# Shaping a minibinder for ribosomal protein bL21

The target is large ribosomal subunit protein bL21 from Similichlamydia.

Target sequence: MDLAYAVARTGGKQYKFEPGHYVDVELLGAESGQTLELCDVLAIRENGGKLVLGSPFIPGAKVVVRVLGSVAGEKLIFFRYKRRKRCRRRLGHRQKYSRIEVLEIVRG

Starting binder: QLREFFAGLSPSELRRILNRLENIFDRFVDRALGRNYYPPDEEGEGDDEDEEDDEEHALANRITTIMIEILQAFIEVYEAARQ

Here is the predicted structure of the unmutated complex.
Amino acid sequence: MDLAYAVARTGGKQYKFEPGHYVDVELLGAESGQTLELCDVLAIRENGGKLVLGSPFIPGAKVVVRVLGSVAGEKLIFFRYKRRKRCRRRLGHRQKYSRIEVLEIVRG
Amino acid sequence: QLREFFAGLSPSELRRILNRLENIFDRFVDRALGRNYYPPDEEGEGDDEDEEDDEEHALANRITTIMIEILQAFIEVYEAARQ
Repeated sequence: MDLAYAVARTGGKQYKFEPGHYVDVELLGAESGQTLELCDVLAIRENGGKLVLGSPFIPGAKVVVRVLGSVAGEKLIFFRYKRRKRCRRRLGHRQKYSRIEVLEIVRG
Repeated sequence: QLREFFAGLSPSELRRILNRLENIFDRFVDRALGRNYYPPDEEGEGDDEDEEDDEEHALANRITTIMIEILQAFIEVYEAARQ
């Protein structure tokens, strides 16, 4: 059965996962080369048109991914209203992502 | 509730509406959640865009949840009408 995509939650964020594609997700803390299963799957689109939905998660569903490494995201420059707030806690912070390869989507 | 609003529709009409809702969901997923790649920014001085990115994801999460709930409610109406 060919699955077109899955929507899954990881790191508090939701992403579209397509088999054979790469996704940059919230840092996972896993080593490069490690295979992980993302079990918080909200929706799966099957090839052939069926859309499977969770409440909120589809029981038994998972997205199997391989961690390719961490990607240091430089600061995303979009600032207007925080410059004057003395945001010293945020000085020097870099957003980091885990780059993953989607291996397969398993419907339970 | 929702069943009562759509009680006069045939299963084929309900299926058509459900197909349209599912297509809208596909487009939302593709446009809002389909970021397969975030290229690194150039090194630069600190704007705090991390919070804006988190807010965008939080909004997308809420919209996704709402859309799924609507789809599930409509699927229930469709299944009841079909069976």

All structures and outcomes here come from computational predictions of the interface, not from measurements.

## The loop and neighboring helices

Where does Y37P+D50H land relative to the starting binder?

Result: On par in predicted binding, so the start remains the current lead. In the binder's loop, H50 lies against target L76, whereas D50 met target Q95. P37, like the tyrosine before it, only grazes the target.

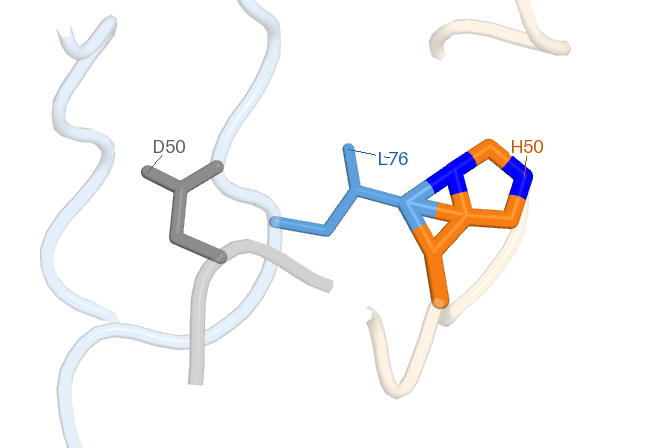
D50H beside target L76, with the old side chain gray, the new orange and target residues blue. These views use one predicted model apiece and draw its polar contacts as dashes; only those that persist from model to model count as bonds in the text.

Does D41N+G46P+E52D make the binder stick better?

Result: Yes, predicted binding improves, and this mutant becomes the current lead. None of these loop positions had a steady contact. Now P46 rests on target R90 and D52 brushes target K13 and Y97. The binder shifts, and its N36 gains a backbone hydrogen bond with target D24. No single replacement can take the credit.

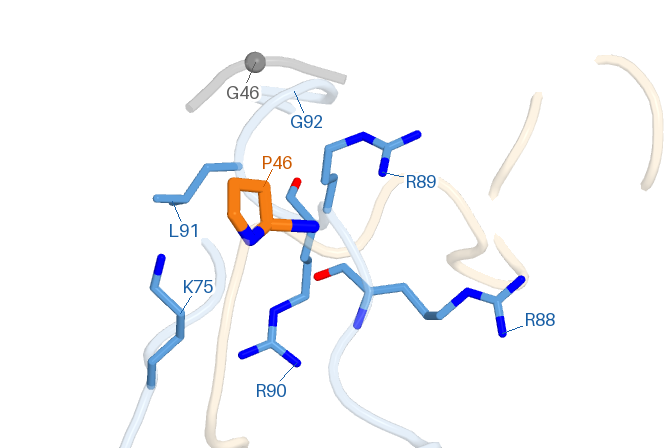
G46P near target R89, R90 and L91.

Should I worry that E43F+D47E+L71F might harm binding?

Result: Yes, binding is predicted to worsen. On helix 3, F71 keeps the leucine's contact with target L53 and adds target L51, but both loop replacements lose faint contacts. Backbone hydrogen bonds to target K16 and D24 also disappear, perhaps outweighing the extra packing.

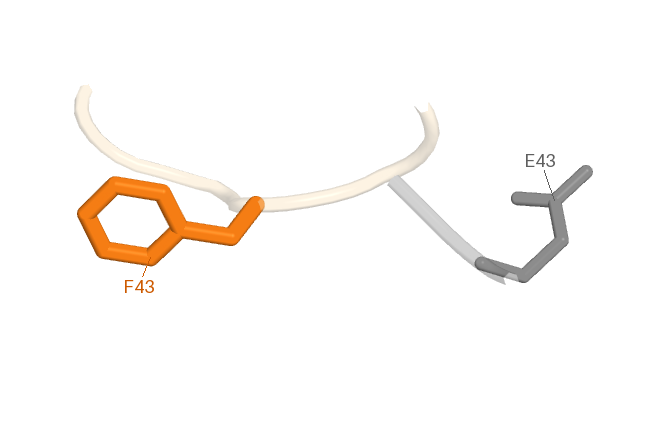
E43F, with no target residue close enough to draw.

Would you keep or drop G34W+D48T+E49Y?

Result: Drop it; modelled binding suffers. Loop residue Y49 finds target D24, W34 grazes target Y15 instead of K16, and T48 loses the aspartate's light contacts. Binder N36 loses its backbone bond with target D24, possibly because replacing a flexible glycine redirects the loop.

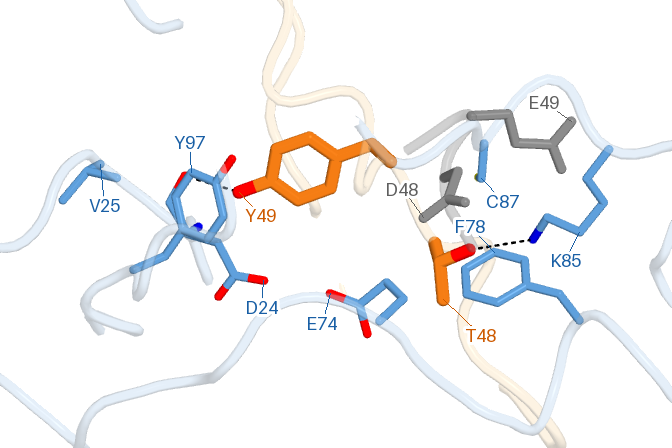
E49Y+D48T with target residues including D24, E74 and Y97.

## The helical face and nearby loop

Where does N36K+E45W+I68F land relative to the current lead?

Result: Far below it in the prediction. K36 loses the asparagine's packing on target Y15 and backbone bond with target D24, while W45 finds no partner. F68 adds target A43 to its contacts, but nearby binder F25 loses that residue, which suggests crowding.

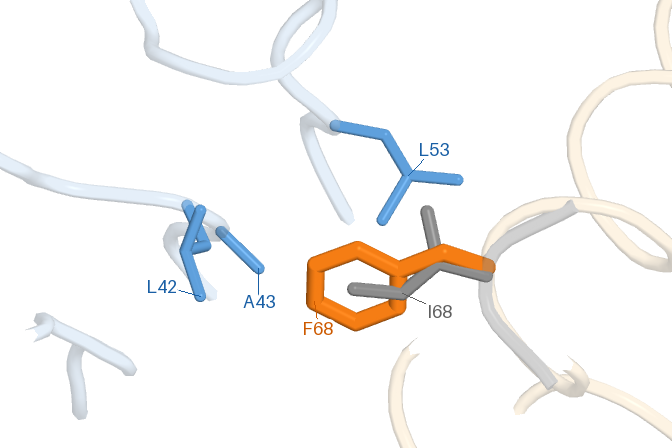
I68F beside target L42, A43 and L53.

Does V29Y+E49P+D53L strengthen binding?

Result: No, predicted binding is far worse. The mutant has no reliable pose, so its contacts cannot be read. In the current lead, helix 2's V29 nestles against target Y5, V7 and K16, while the other two positions lack steady contacts. Tyrosine may be too large there.

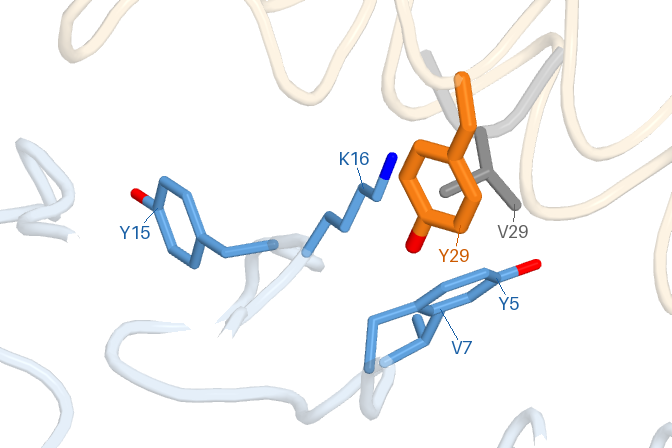
V29Y among target Y5, V7, Y15 and K16.

Is V29Q+D47Q+D48Y cause for concern?

Result: Yes, binding is expected to fall sharply. Q29 retains only target V7 of the valine's partners, and binder L33 loses its backbone bond with target K16. Q47 has no steady contact and Y48 merely skims target A72 and G73. Both mutants at position 29 fit a preference for a compact, nonpolar side chain.

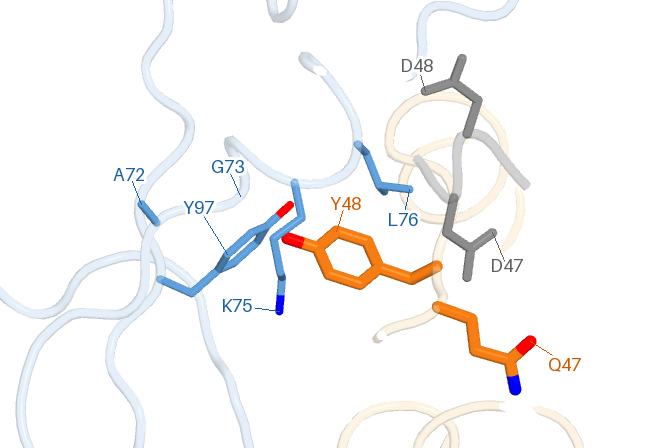
D48Y+D47Q near target A72, G73 and K75.

Is F25W+D47W+T64Y one to keep?

Result: Drop it; computed binding suffers badly, and its placement is uncertain. In the current lead, F25 on helix 2 covers target A43 and L51, and T64 on helix 3 hydrogen-bonds to target Q14. Larger rings may not fit these sites.

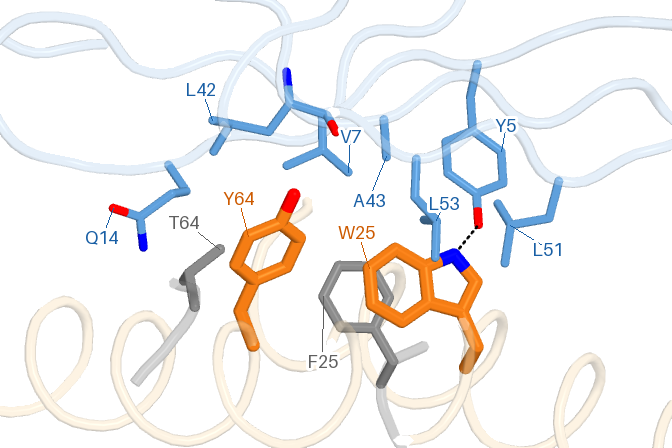
F25W+T64Y near target Q14, A43 and L51.

How does E42K+T64L+I68L compare with the current lead?

Result: It is predicted to fall below it. L64 still touches target Q14 but lacks the hydroxyl that bonded to it. L68 only brushes target L42 and L53, where isoleucine packed, so side-chain shape may matter. Loop position 42 still has no steady partner.

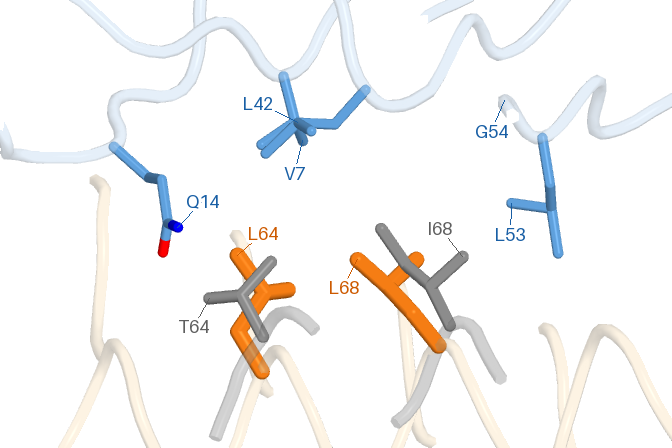
I68L+T64L beside target Q14, L42 and L53.

Does F25R+D48Y+L71I give a better grip?

Result: No, modelled binding is much worse, and no dependable pose emerges. R25 brings charge to a position that faced nonpolar target A43 and L51, a plausible cost. The replacements of L71, which met target L53, and loop residue D48 may also contribute.

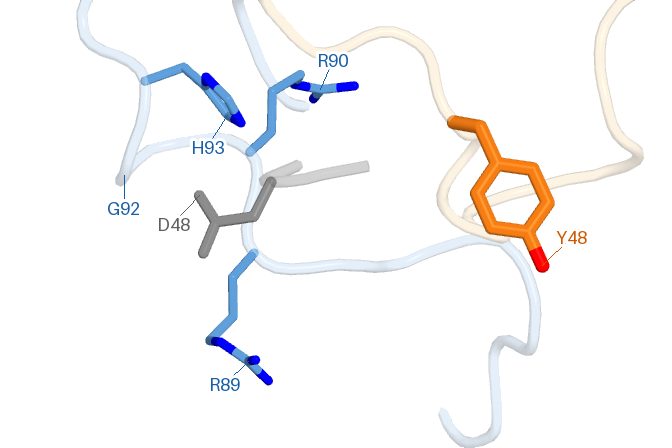
D48Y overlaid on the earlier pose, near target R89, R90 and H93.

## The loop and the target's strands

Should I worry about L33I+P46D+E49L?

Result: Yes, predicted binding weakens. On helix 2, I33 keeps target Q14 and Y15 but loses the leucine's packing on target V7 and backbone bond with target K16. Branching nearer the backbone may fit less well. D46 only grazes target R90, and L49 has no steady contact.

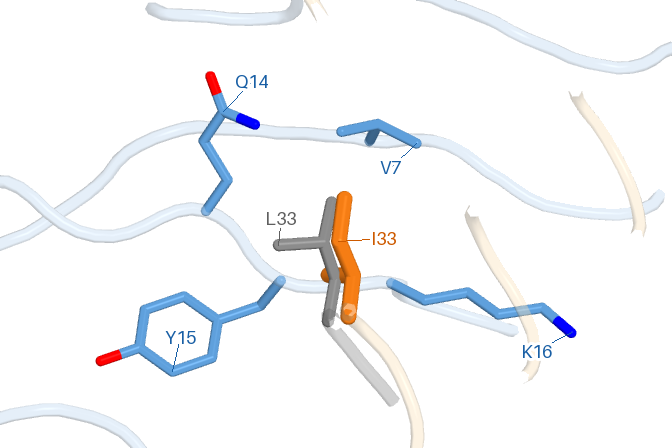
L33I among target V7, Q14, Y15 and K16.

Would you keep or drop G44L+P46W?

Result: Either way; predicted binding hardly shifts, and the current lead stays. Neither new loop residue holds the target. The proline's contact with target R90 goes, as does binder N36's backbone bond with target D24, so neither appears indispensable.

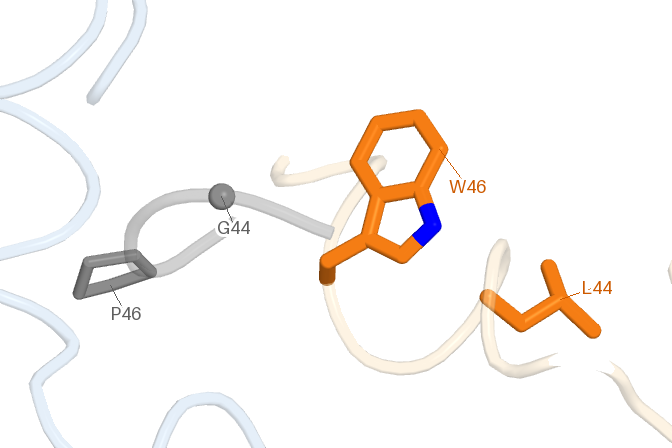
P46W+G44L, with no target residue within drawing distance.

## The target's leucine patch and the binder's loop

Where does N36Y+I68F+L71I land against the current lead?

Result: Below it, by prediction. F68 and I71 keep their old partners and add target A43 and L51, respectively. However, Y36 leaves target Y15 and D24 for L76, and binder Y38 and N61 lose hydrogen bonds. Broader hydrophobic contact apparently does not compensate.

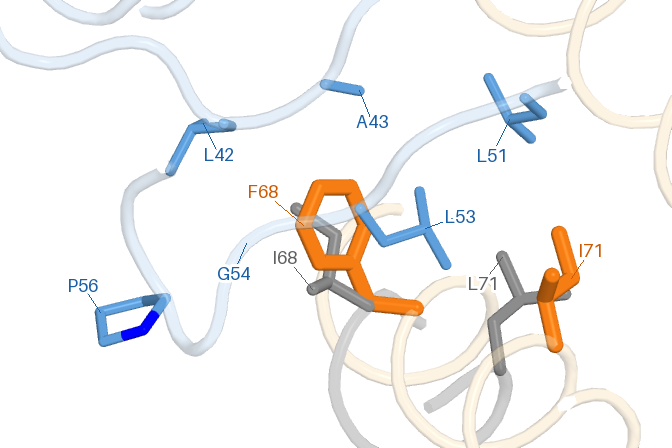
I68F+L71I beside target L42, A43, L51 and L53.

Does Y37S+E49Y+I75R help the binder stick?

Result: Yes, computed binding improves, making this the current lead. Where I75 only grazed target L53, R75 on helix 3 packs against it and hydrogen-bonds to the backbone of target L51, roles suited to a long chain with a polar tip. Y49 gains target Y97, while S37 gives up packing on target Y22 and R99. E49Y also appeared in a losing mutant, so its own contribution is unclear.

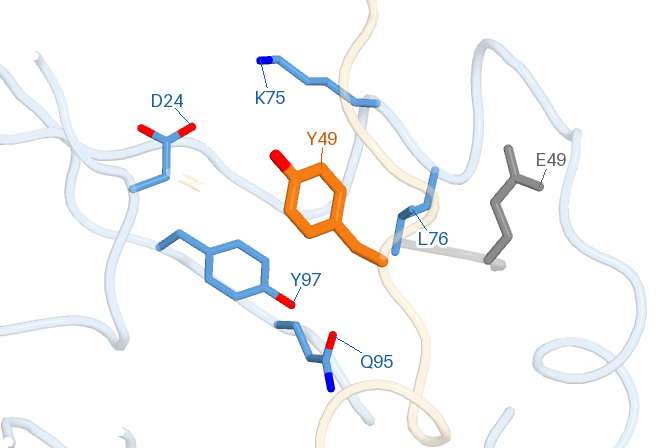
E49Y near target D24, Q95 and Y97.

Should I fear for binding with F25Y+P39H+D47S?

Result: Yes, it is expected to worsen. Y25 retains target A43 and L51, H39 settles against target H21, and position 47 stays free. Binder E22 loses its salt bridge with target R45, and binder Y38 loses target D24. The added hydroxyl at 25 may suit the nonpolar patch poorly.

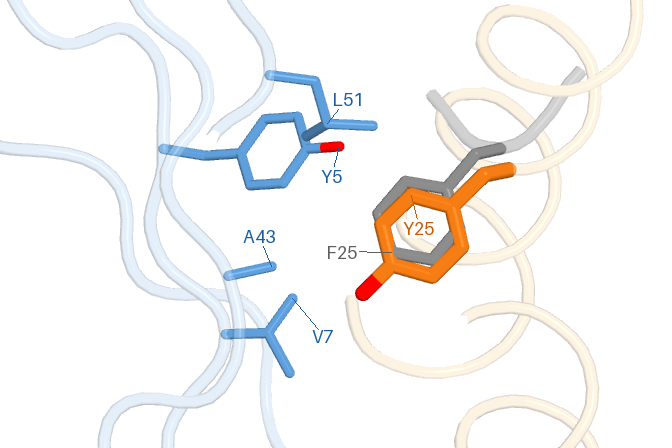
F25Y among target Y5, V7, A43 and L51.

Would you carry F25N+E51H forward?

Result: Drop it; predicted binding suffers greatly. Small, polar N25 only skims target Y5 and L51, losing the ring's packing. Binder position 51 moves from target R89 to Y97. Every mutant replacing F25 fares worse, suggesting that phenylalanine fits best, though none changes it alone.

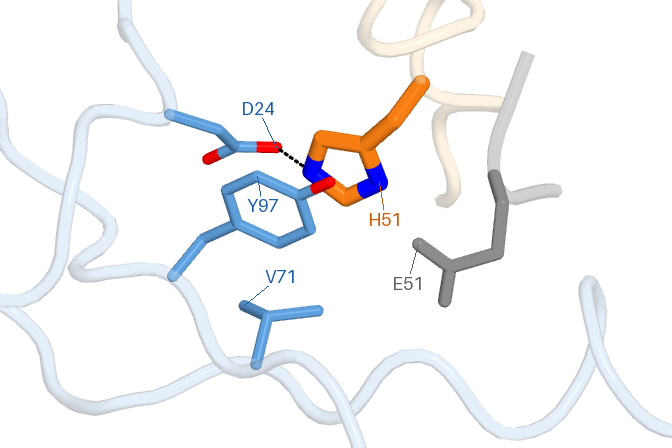
E51H near target D24, V71 and Y97.

## The loop beside target H21 and Y22

Where does S37G+P39N stand relative to the current lead?

Result: Above it in predicted binding, so it becomes the current lead. N39 packs against target H21, which proline only brushed, while G37 touches lightly. Binder Y38 loses target D24, but binder E45 gains a salt bridge with target R99, and binder Y49 and E51 reach target D24 and E74. Greater backbone freedom may let the loop settle.

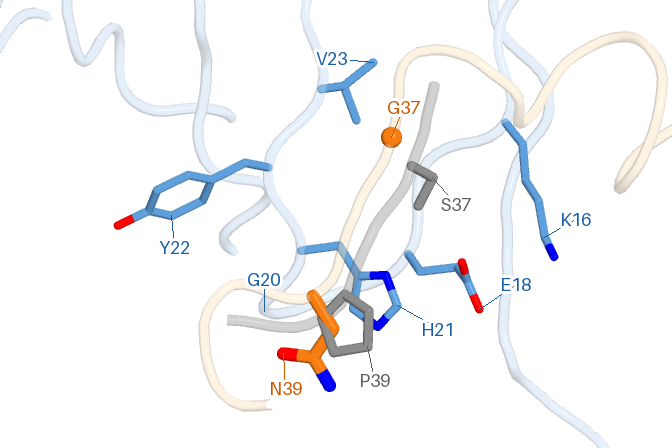
S37G+P39N beside target H21, Y22 and V23.

Does L21M+Y38T improve binding?

Result: No, it is predicted to be far worse. Y38 lay against target Y22 and R99, bonding to both, whereas T38 only grazes target Y22. Position 21 on helix 2 has no steady contact either way, so the lost tyrosine is the likelier cause.

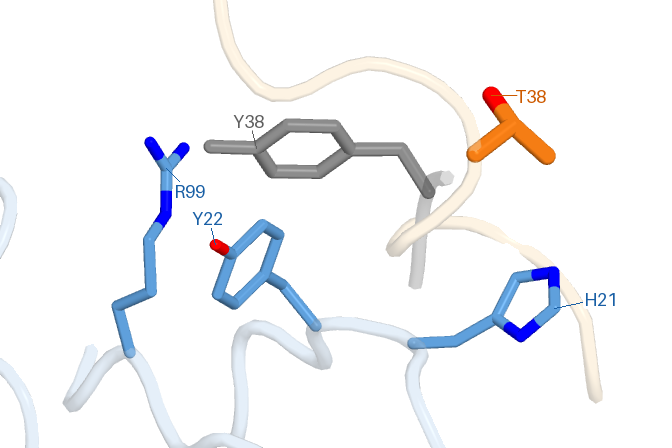
Y38T beside target H21, Y22 and R99.

## The whole interface

The best design carries Y37G+P39N+D41N+G46P+E49Y+E52D+I75R. It is predicted to bind far better than the start, with a confidently modelled interface.

Final binder: QLREFFAGLSPSELRRILNRLENIFDRFVDRALGRNGYNPNEEGEPDDYDEDDDEEHALANRITTIMIEILQAFREVYEAARQ

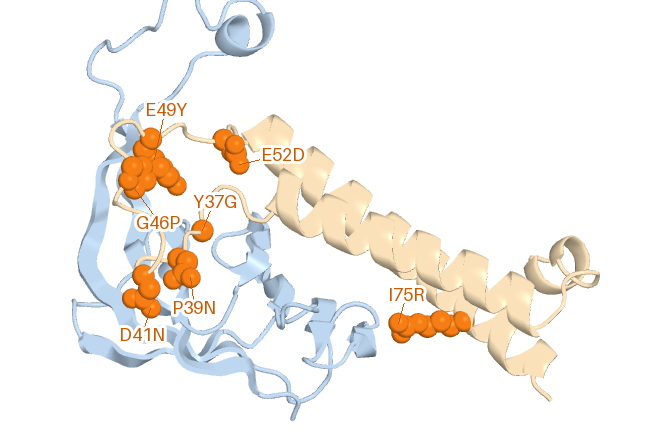
The final complex, with the target pale blue, the binder pale orange and changed side chains as orange spheres.

On helix 2, the predictions favor closely fitted nonpolar residues: F25 against target A43 and L51, with V29 and L33 around target V7. Acidic residues flank them, E22 and D26 pairing with target R45, and D30 with target K16.

On helix 3, they favor a small hydrogen-bonding T64 at target Q14, aliphatic I68 and L71 around target L53, and long, polar Q72 and R75 reaching the target's backbone. In the loop, they favor N36 at target D24, aromatic Y38 at target Y22 and R99, and flexibility beside them.

The predictions argue against bulkier rings on the helical face, polar replacements at binder positions 25 or 29, and shrinking Y38. These preferences are inferred from combined replacements, and a new contact often comes with losses elsewhere, so judge each change across the whole interface.